Designing a minibinder for an ester cyclase

The target is an ester cyclase from Methanosarcinales, possibly a single domain of the protein. Its binding site combines a helix, neighboring strands, a loop and an acidic tail.

Target sequence: MGNNETNDEQICGSIDKNKEIVLKVAREGWSPVMVDKHCTEDYLMHYGGEILDRENLKEFMGAIHHALPDLHFEIEDMIAEEDKVVTRWKAEGTHKRTFQGVFPTNRKISFTGITISRVKGEKIAEDWEEVDQLNFTQQFGVYPDDI

Starting 69-residue binder: SSNFMLAIKVQNYLIQPDRVKTAEDIEALERYIEQVREELERTKNPRRKEQLRRYIAELEELLEKARRQ

Modelled complex:
């Protein structure tokens, strides 16, 4: 118990710390405030073939949070190993303001994603995010084809 | 890409119109309006076309205000 617990606690403590850092950001949906506090200066987000620096991500997430002011994230799973944390999440909000040419629908928007975070020190240095983008855009009333 | 970030940049101009200050900001807004006009031309769904027309009108009002300053 002692020796094994000490090693396990040290390993678990490091992994738990990484999970805790990512949880703080993920719970608040990468809000600009949380990106400022918990992401490195050279942070990169990989999103849908785009690479966003820290300021680009803050602009993107700021626009989403503005359009869905009640946006909140629920963490479904977290898995950590070494410097990586994988988060499976569900997000919900109400479409209250225009977003990318779609006028407010007042509908509840729900979408899911998986984010891999690379933690450096006590901050997130890099994220790779996969979102069900077809589902996401359809909930704003944007359909794939005009037939 | 530049199209994705251009759309986000203009979305933030709509949130805070006073951010449209420089010739570069005005040029970005002009480029985005042209992109939305091209989308309007490709769009067949009547409700989506009306949304895009209203959106263009909002963007053009923002552009006009910015040019007056």
């Amino acid at each position: 118990m002692g020796n094994n617990e000490t090693n396990d606690e040290q390993i678990c403590g490091s992994i738990d710390k990484n999970k805790e850092i990512v949880l703080k950001v993920a719970r608040e949906g990468w809000s600009p405030v949380m990106v400022d506090k918990h992401c490195t200066e050279d942070y990169l987000m990989h999103y849908g073939g785009e690479i966003l620096d820290r300021e680009n991500l803050k602009e993107f997430m700021g626009a989403i949070h503005h359009a869905l002011p009640d946006l909140h994230f629920e963490i479904e799973d977290m898995i950590a190993e070494e410097d990586k944390v994988v988060t499976r999440w569900k997000a919900e909000g109400t479409h209250k303001r225009t977003f990318q040419g779609v006028f407010p629908t007042n509908r509840k928007i729900s979408f899911t994603g998986i984010t891999i975070s690379r933690v450096k020190g006590e901050k997130i240095a890099e994220d790779w995010e996969e979102v069900d983008q077809l589902n996401f855009t359809q909930q704003f009333g944007v359909y794939p084809d005009d037939i | 890409s530049s199209n994705f970030m251009l759309a986000i940049k203009v979305q933030n101009y709509l949130i805070q119109p006073d951010r449209v200050k420089t010739a570069e900001d005005i040029e970005a807004l002009e480029r985005y309006i042209e992109q939305v006009r091209e989308e309007l031309e490709r769009t067949k769904n009547p409700r989506r076309k009306e949304q895009l027309r209203r959106y263009i009108a909002e963007l053009e009002e923002l552009l006009e205000k910015a040019r007056r300053q």

The binder's first helix lies against target Leu52, Glu59, Phe60 and Ala63, while its third meets the target loop from Gln100 to Phe103. All structures and binding effects here are computed, not measured. Every substitution is in the binder, and each variant builds on the best design so far.

1. Does the F4L, Q11D variant enhance binding? Prediction: No, it sharply reduces binding. Binder Phe4 originally rests against target Tyr47, Glu50, Leu52 and Phe60, while binder Gln11 hydrogen-bonds to the target backbone at Thr98 and Gln100. The variant cannot be placed reliably. Losing the ring, shortening and charging residue 11, or both could be responsible.

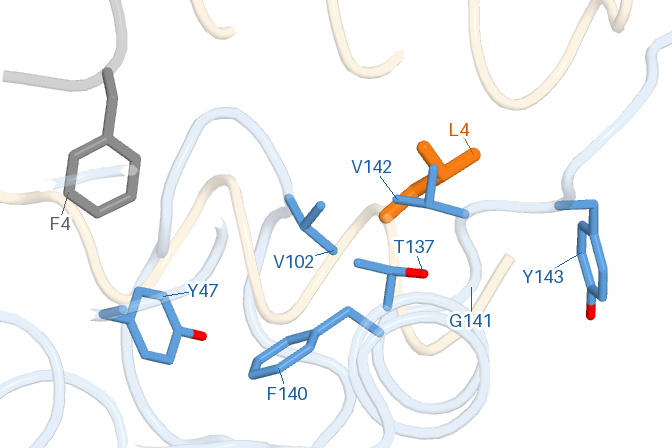
F4L overlaid on the earlier pose, with the old side chain gray, the new orange, and target residues, including Tyr47 and Val142, blue. Dashes in these pictures mark polar contacts in a single prediction; the text counts only contacts that most of the models share.

2. Good or bad for binding: S1G, K44R, Y55F and E58D? Prediction: Neither, so the starting design stays. Binder Phe55 meets target Gln100 and Gly101 as tyrosine does, suggesting that the hydroxyl is dispensable. The other three positions make little or no contact, and a new contact between binder Gln51 and target Phe103 brings no net gain.

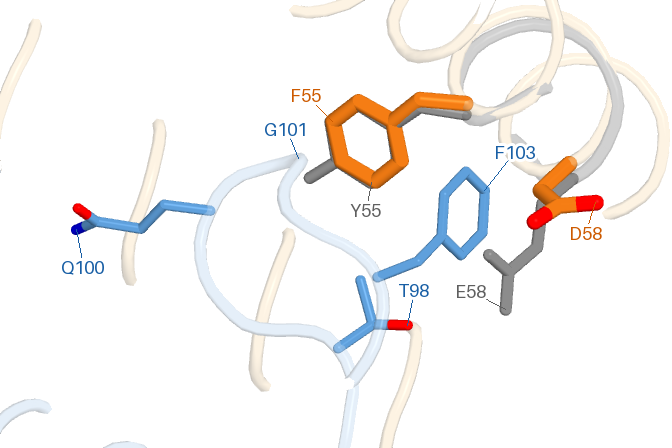
Y55F and E58D beside target Thr98, Gln100, Gly101 and Phe103.

3. I'm deciding whether to order the N12S, R19K, K44E, Y55V variant. Does it bind better or worse? Prediction: Much worse. No dependable binding mode emerges. Serine may miss binder Asn12's hydrogen bond to the target Glu59 backbone, valine may be too small to replace tyrosine against the loop, and binder Glu44 could repel target Asp146. These effects cannot be separated.

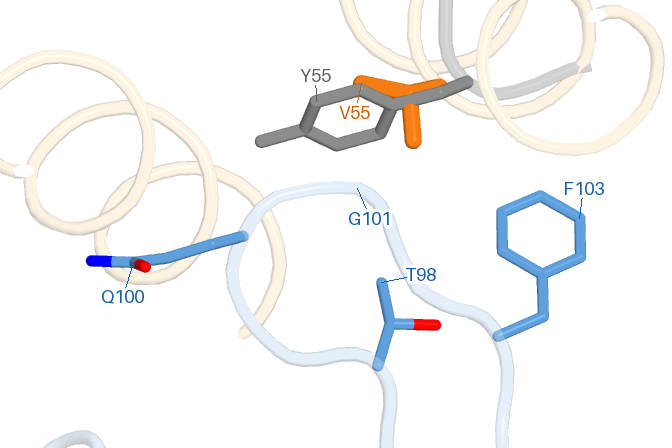
Y55V overlaid on the earlier pose, beside target Gln100, Gly101 and Phe103.

4. Does Q11D alone do anything to binding? Prediction: Yes, it weakens it greatly. Binder Gln11 touches target Phe99 and hydrogen-bonds to the backbone on either side, whereas the variant has no credible placement. Aspartate is shorter and lacks glutamine's hydrogen-bond donor, which may matter in this sequence context. This substitution could suffice to explain the first variant's result.

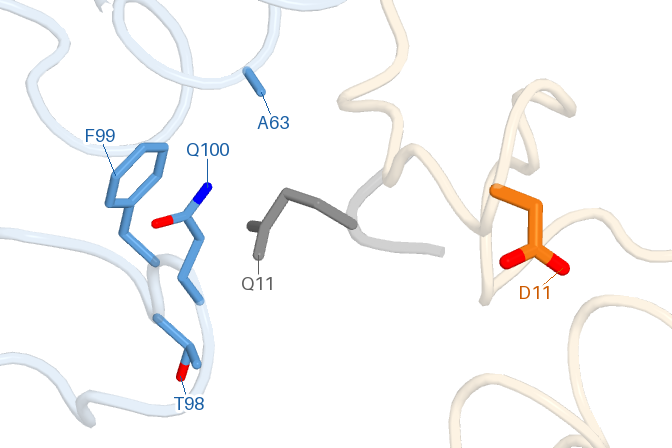
Q11D overlaid on the earlier pose, beside target Ala63, Thr98, Phe99 and Gln100.

5. Where does the V10A, N12D variant land relative to the best design so far? Prediction: Above it, and both substitutions carry forward. Binder residue 10 makes no lasting contact either way. Binder Asp12 gives up asparagine's backbone hydrogen bond and puts a like charge beside target Glu59, while binder Phe4 loses contact with target Leu52. However, binder Lys9 gains a salt bridge to Glu59, which may outweigh those costs.

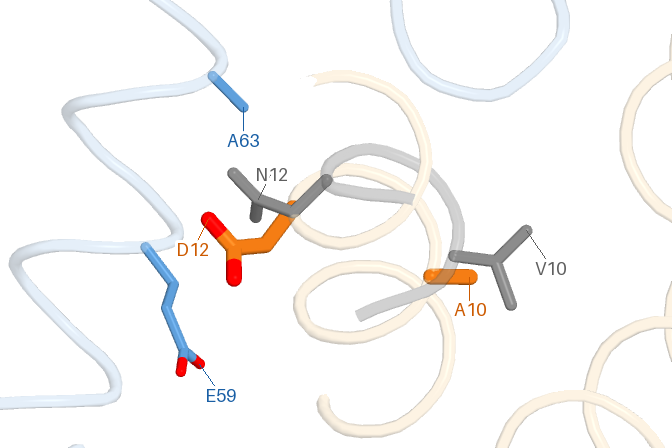
N12D and V10A with target Glu59 and Ala63.

6. Is T43V tolerated without loss of affinity? Prediction: Yes, with affinity about unchanged. Binder Thr43, in a loop, has no stable target contact, and valine only grazes target Asp146 and Ile147, probably too lightly to matter. It is not kept here.

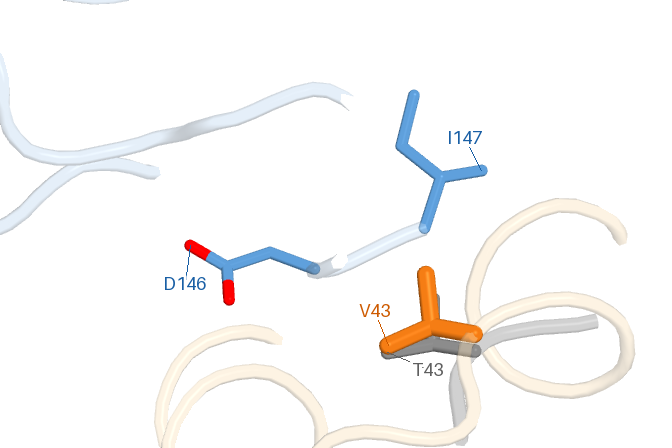
T43V beside target Asp146 and Ile147.

7. Does the Q11D, E39Q, T43V, E58V variant enhance binding? Prediction: Yes, and all four substitutions carry forward. Binder residue 39, on the second helix, previously makes no lasting contact. As glutamine, it hydrogen-bonds to the target Asp146 backbone and touches Ile147, while binder Val43 and Arg48 settle against Asp146. Removing a negative charge plausibly lets this acidic tail approach. Binder Asp11 loses the bond to target Thr98 but keeps the one to Gln100, and binder residue 58 still only brushes target Phe103. Q11D is thus accommodated in this background, though no single substitution can claim the gain.

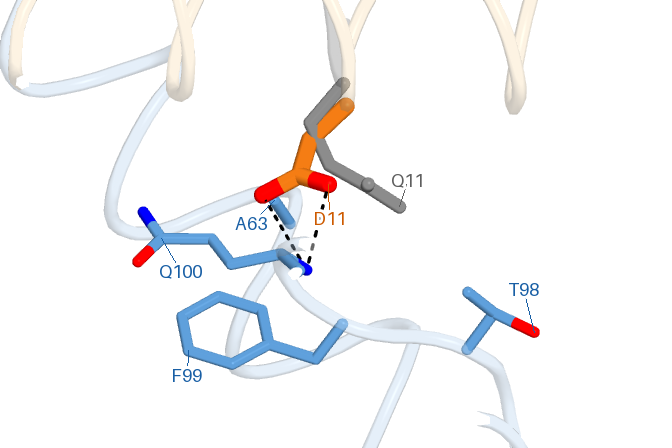
Q11D beside target Ala63, Thr98, Phe99 and Gln100.

8. Good or bad for binding: A7K with K9R? Prediction: Very bad. Beforehand, binder Ala7 sits against target Gln100 and binder Lys9 pairs with target Glu59. Afterward, the complex is too uncertain to interpret. Lysine may crowd alanine's spot, or arginine may fit the salt bridge poorly despite keeping the charge.

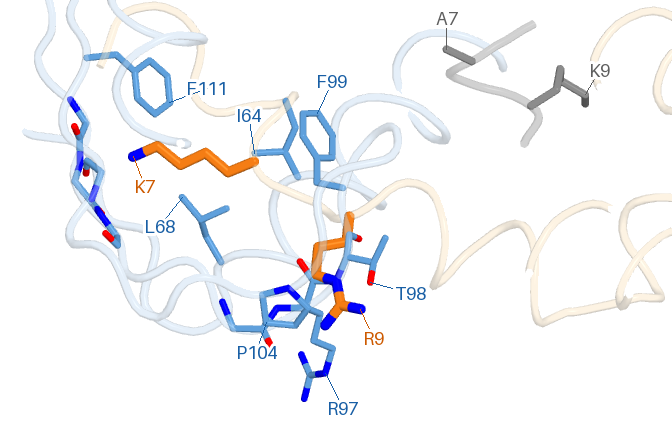
A7K and K9R overlaid on the earlier pose, with target residues including Arg97, Thr98 and Phe99.

9. Suppose I order the D11T, Y55L variant: does it bind better or worse? Prediction: Worse; binding drops steeply. The contacts explain little. Binder Thr11 loses some packing on target Gln100 but keeps the backbone hydrogen bond and the Ala63 contact, and binder Leu55 still meets target Gly101 and Phe103.

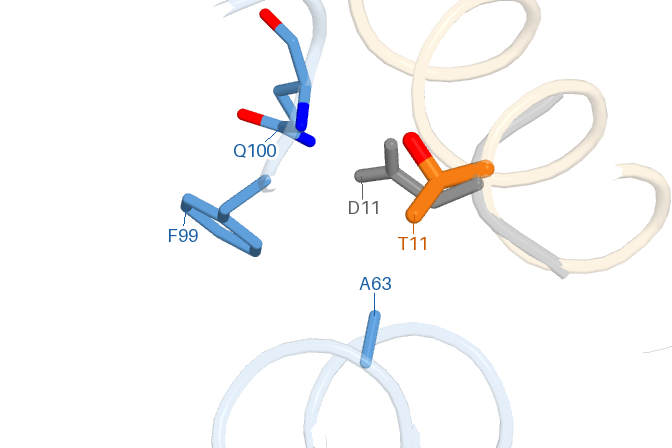
D11T beside target Ala63, Phe99 and Gln100.

10. Does V20A do anything to binding at all? Prediction: Yes, it strengthens it, and the substitution is kept. Neither valine nor alanine at this binder loop position contacts the target consistently. Elsewhere, binder Asn45 gains a hydrogen bond to target Asp146, so the smaller side chain may act indirectly, by adjusting how the helices sit.

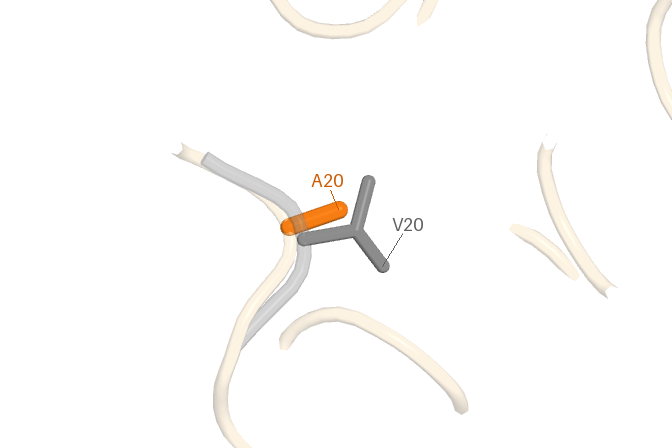
V20A, with no target residue close enough to draw.

11. Where does the Y55F variant land relative to the best design so far? Prediction: On par, so tyrosine stays. Binder Phe55 loses contact with target Gln100 but still covers Gly101 and Phe103. The ring seems to matter more than its hydroxyl.

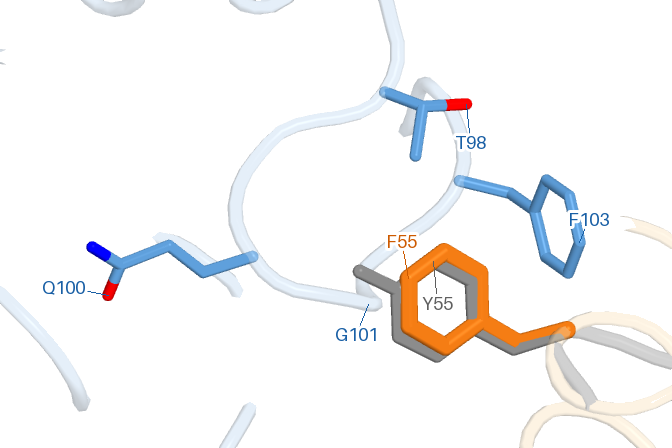
Y55F beside target Thr98, Gln100, Gly101 and Phe103.

12. Are A7S, D11V, I15H and R54L tolerated together without loss of affinity? Prediction: No, much affinity is lost. The variant finds no convincing pose. Valine's side chain cannot hydrogen-bond to target Gln100, and histidine may fit target Ala63 and His66 less well than isoleucine. Binder Ala7's contact with target Gln100 and binder Arg54's with target Phe103 are also at risk, leaving the cause open.

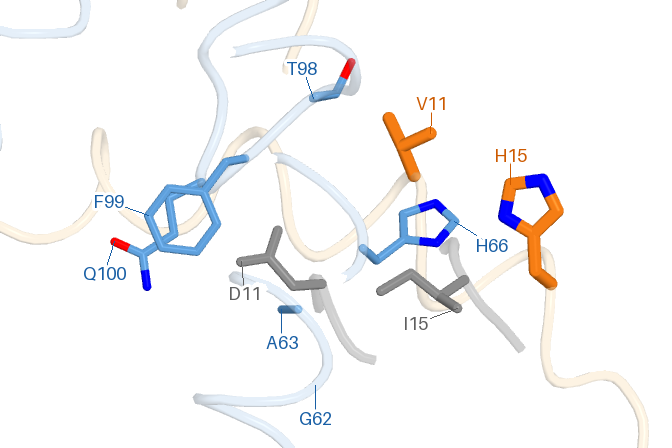
D11V and I15H overlaid on the earlier pose, beside target Ala63, His66 and Gln100.

13. Does the M5Y, D12Y variant enhance binding? Prediction: No, it reduces binding. Binder Tyr5 keeps methionine's contacts with target Leu52 and Asn56, adding packing and a backbone hydrogen bond at Ile51. Binder Tyr12 still touches target Glu59, without the like charge. Both look helpful, so the contacts do not explain the decline.

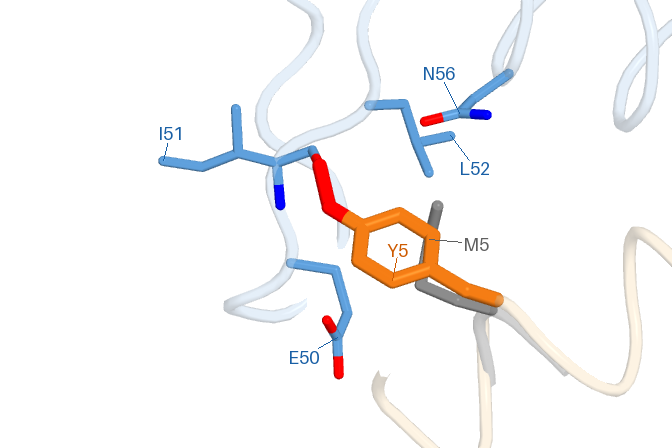
M5Y beside target Glu50, Ile51, Leu52 and Asn56.

14. Good or bad for binding: F4Y, A7R, R54E and Y55Q? Prediction: Very bad. With no trustworthy pose, the causes are guesses. Binder residue 4 brings a hydroxyl to the largely hydrophobic patch around target Phe60, and binder residue 7 grows bulky beside target Gln100. Next to target Phe103, the binder reverses one charge and loses a ring.

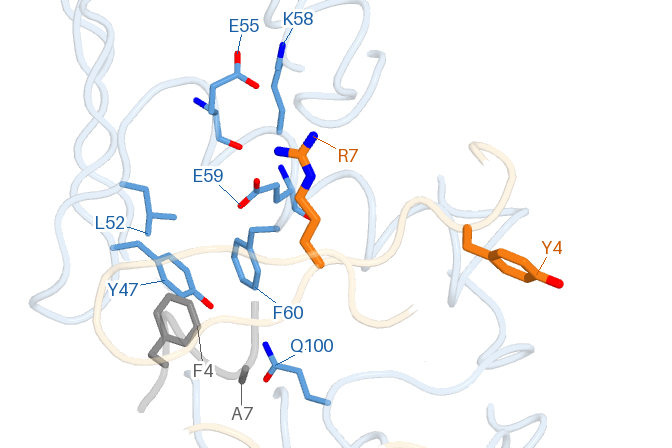
F4Y and A7R overlaid on the earlier pose, with target Tyr47, Leu52, Phe60 and Gln100.

15. I'm considering ordering the K9P, I15R variant. Does it bind better or worse? Prediction: Far worse. The binder adopts a different pose. Its residue 9 loses the salt bridge to target Glu59 and merely skims Pro144, while its residue 15 leaves target Ala63 and His66 without finding a steady partner. Proline may disrupt the first helix, and arginine may suit isoleucine's spot poorly.

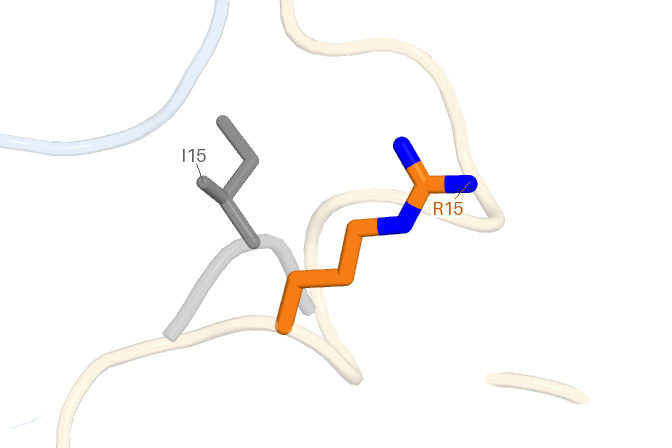
I15R with the old binder overlaid on the new pose and no target residue close enough to draw.

16. Do F4Y and I15E do anything to binding? Prediction: Yes, they weaken it severely. In a changed pose, binder Tyr4 meets target Glu59 instead of the patch around Phe60, and binder Glu15 trades target Ala63 and His66 for a salt bridge with Arg97. That pairing apparently cannot repay the lost hydrophobic packing.

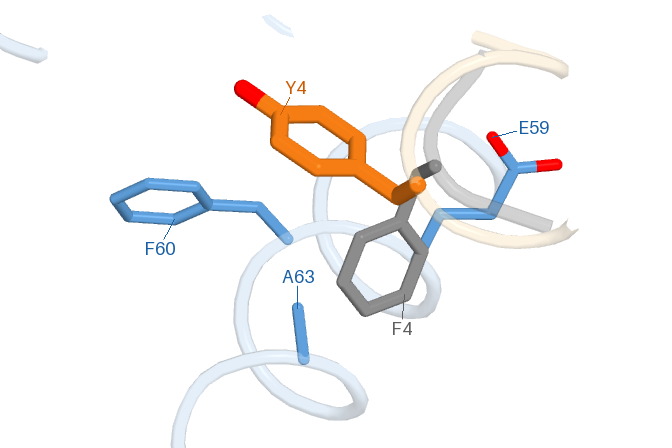
F4Y with the old binder overlaid on the new pose, beside target Glu59, Phe60 and Ala63.

The overall best is variant 10, which carries V10A, Q11D, N12D, V20A, E39Q, T43V and E58V. It is predicted to bind far better than the starting design, with a confidently modelled interface.

Final sequence: SSNFMLAIKADDYLIQPDRAKTAEDIEALERYIEQVREQLERVKNPRRKEQLRRYIAVLEELLEKARRQ

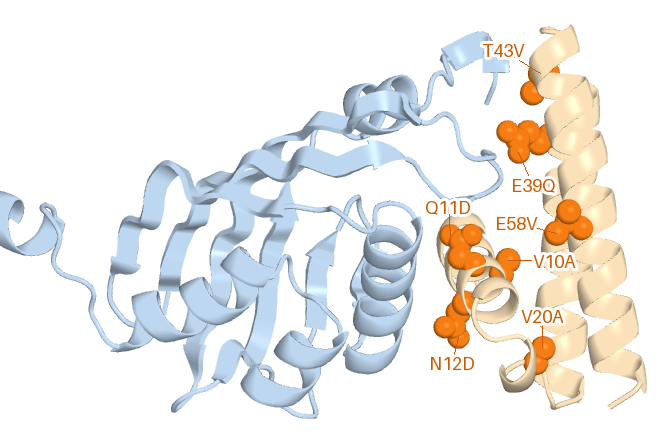
The final complex, with the target pale blue, the binder pale orange and side chains that differ from the start as orange spheres.

For this target, the predictions favor a hydrophobic face on the binder's first helix: Phe4, Met5 and Ile8 around target Leu52 and Phe60, and Ile15 against target Ala63 and His66. Alongside it, they favor a small binder residue 7, Lys9 paired with target Glu59, and a residue 11 that hydrogen-bonds to the target Gln100 backbone, although aspartate's suitability depends on the surrounding sequence.

At binder position 55, an aromatic ring, tyrosine or phenylalanine, appears to suit target Gly101 and Phe103. The acidic tail is best met, among these designs, by neutral binder Gln39, Val43 and Asn45 together with positive Arg48. Alanine is favored at binder position 20, away from the interface.

The predictions argue against polar or charged replacements for binder Ile15, changes to Phe4, bulky residues at 7, proline in the first helix and loss of the ring at 55, though each warning rests on variants with several substitutions.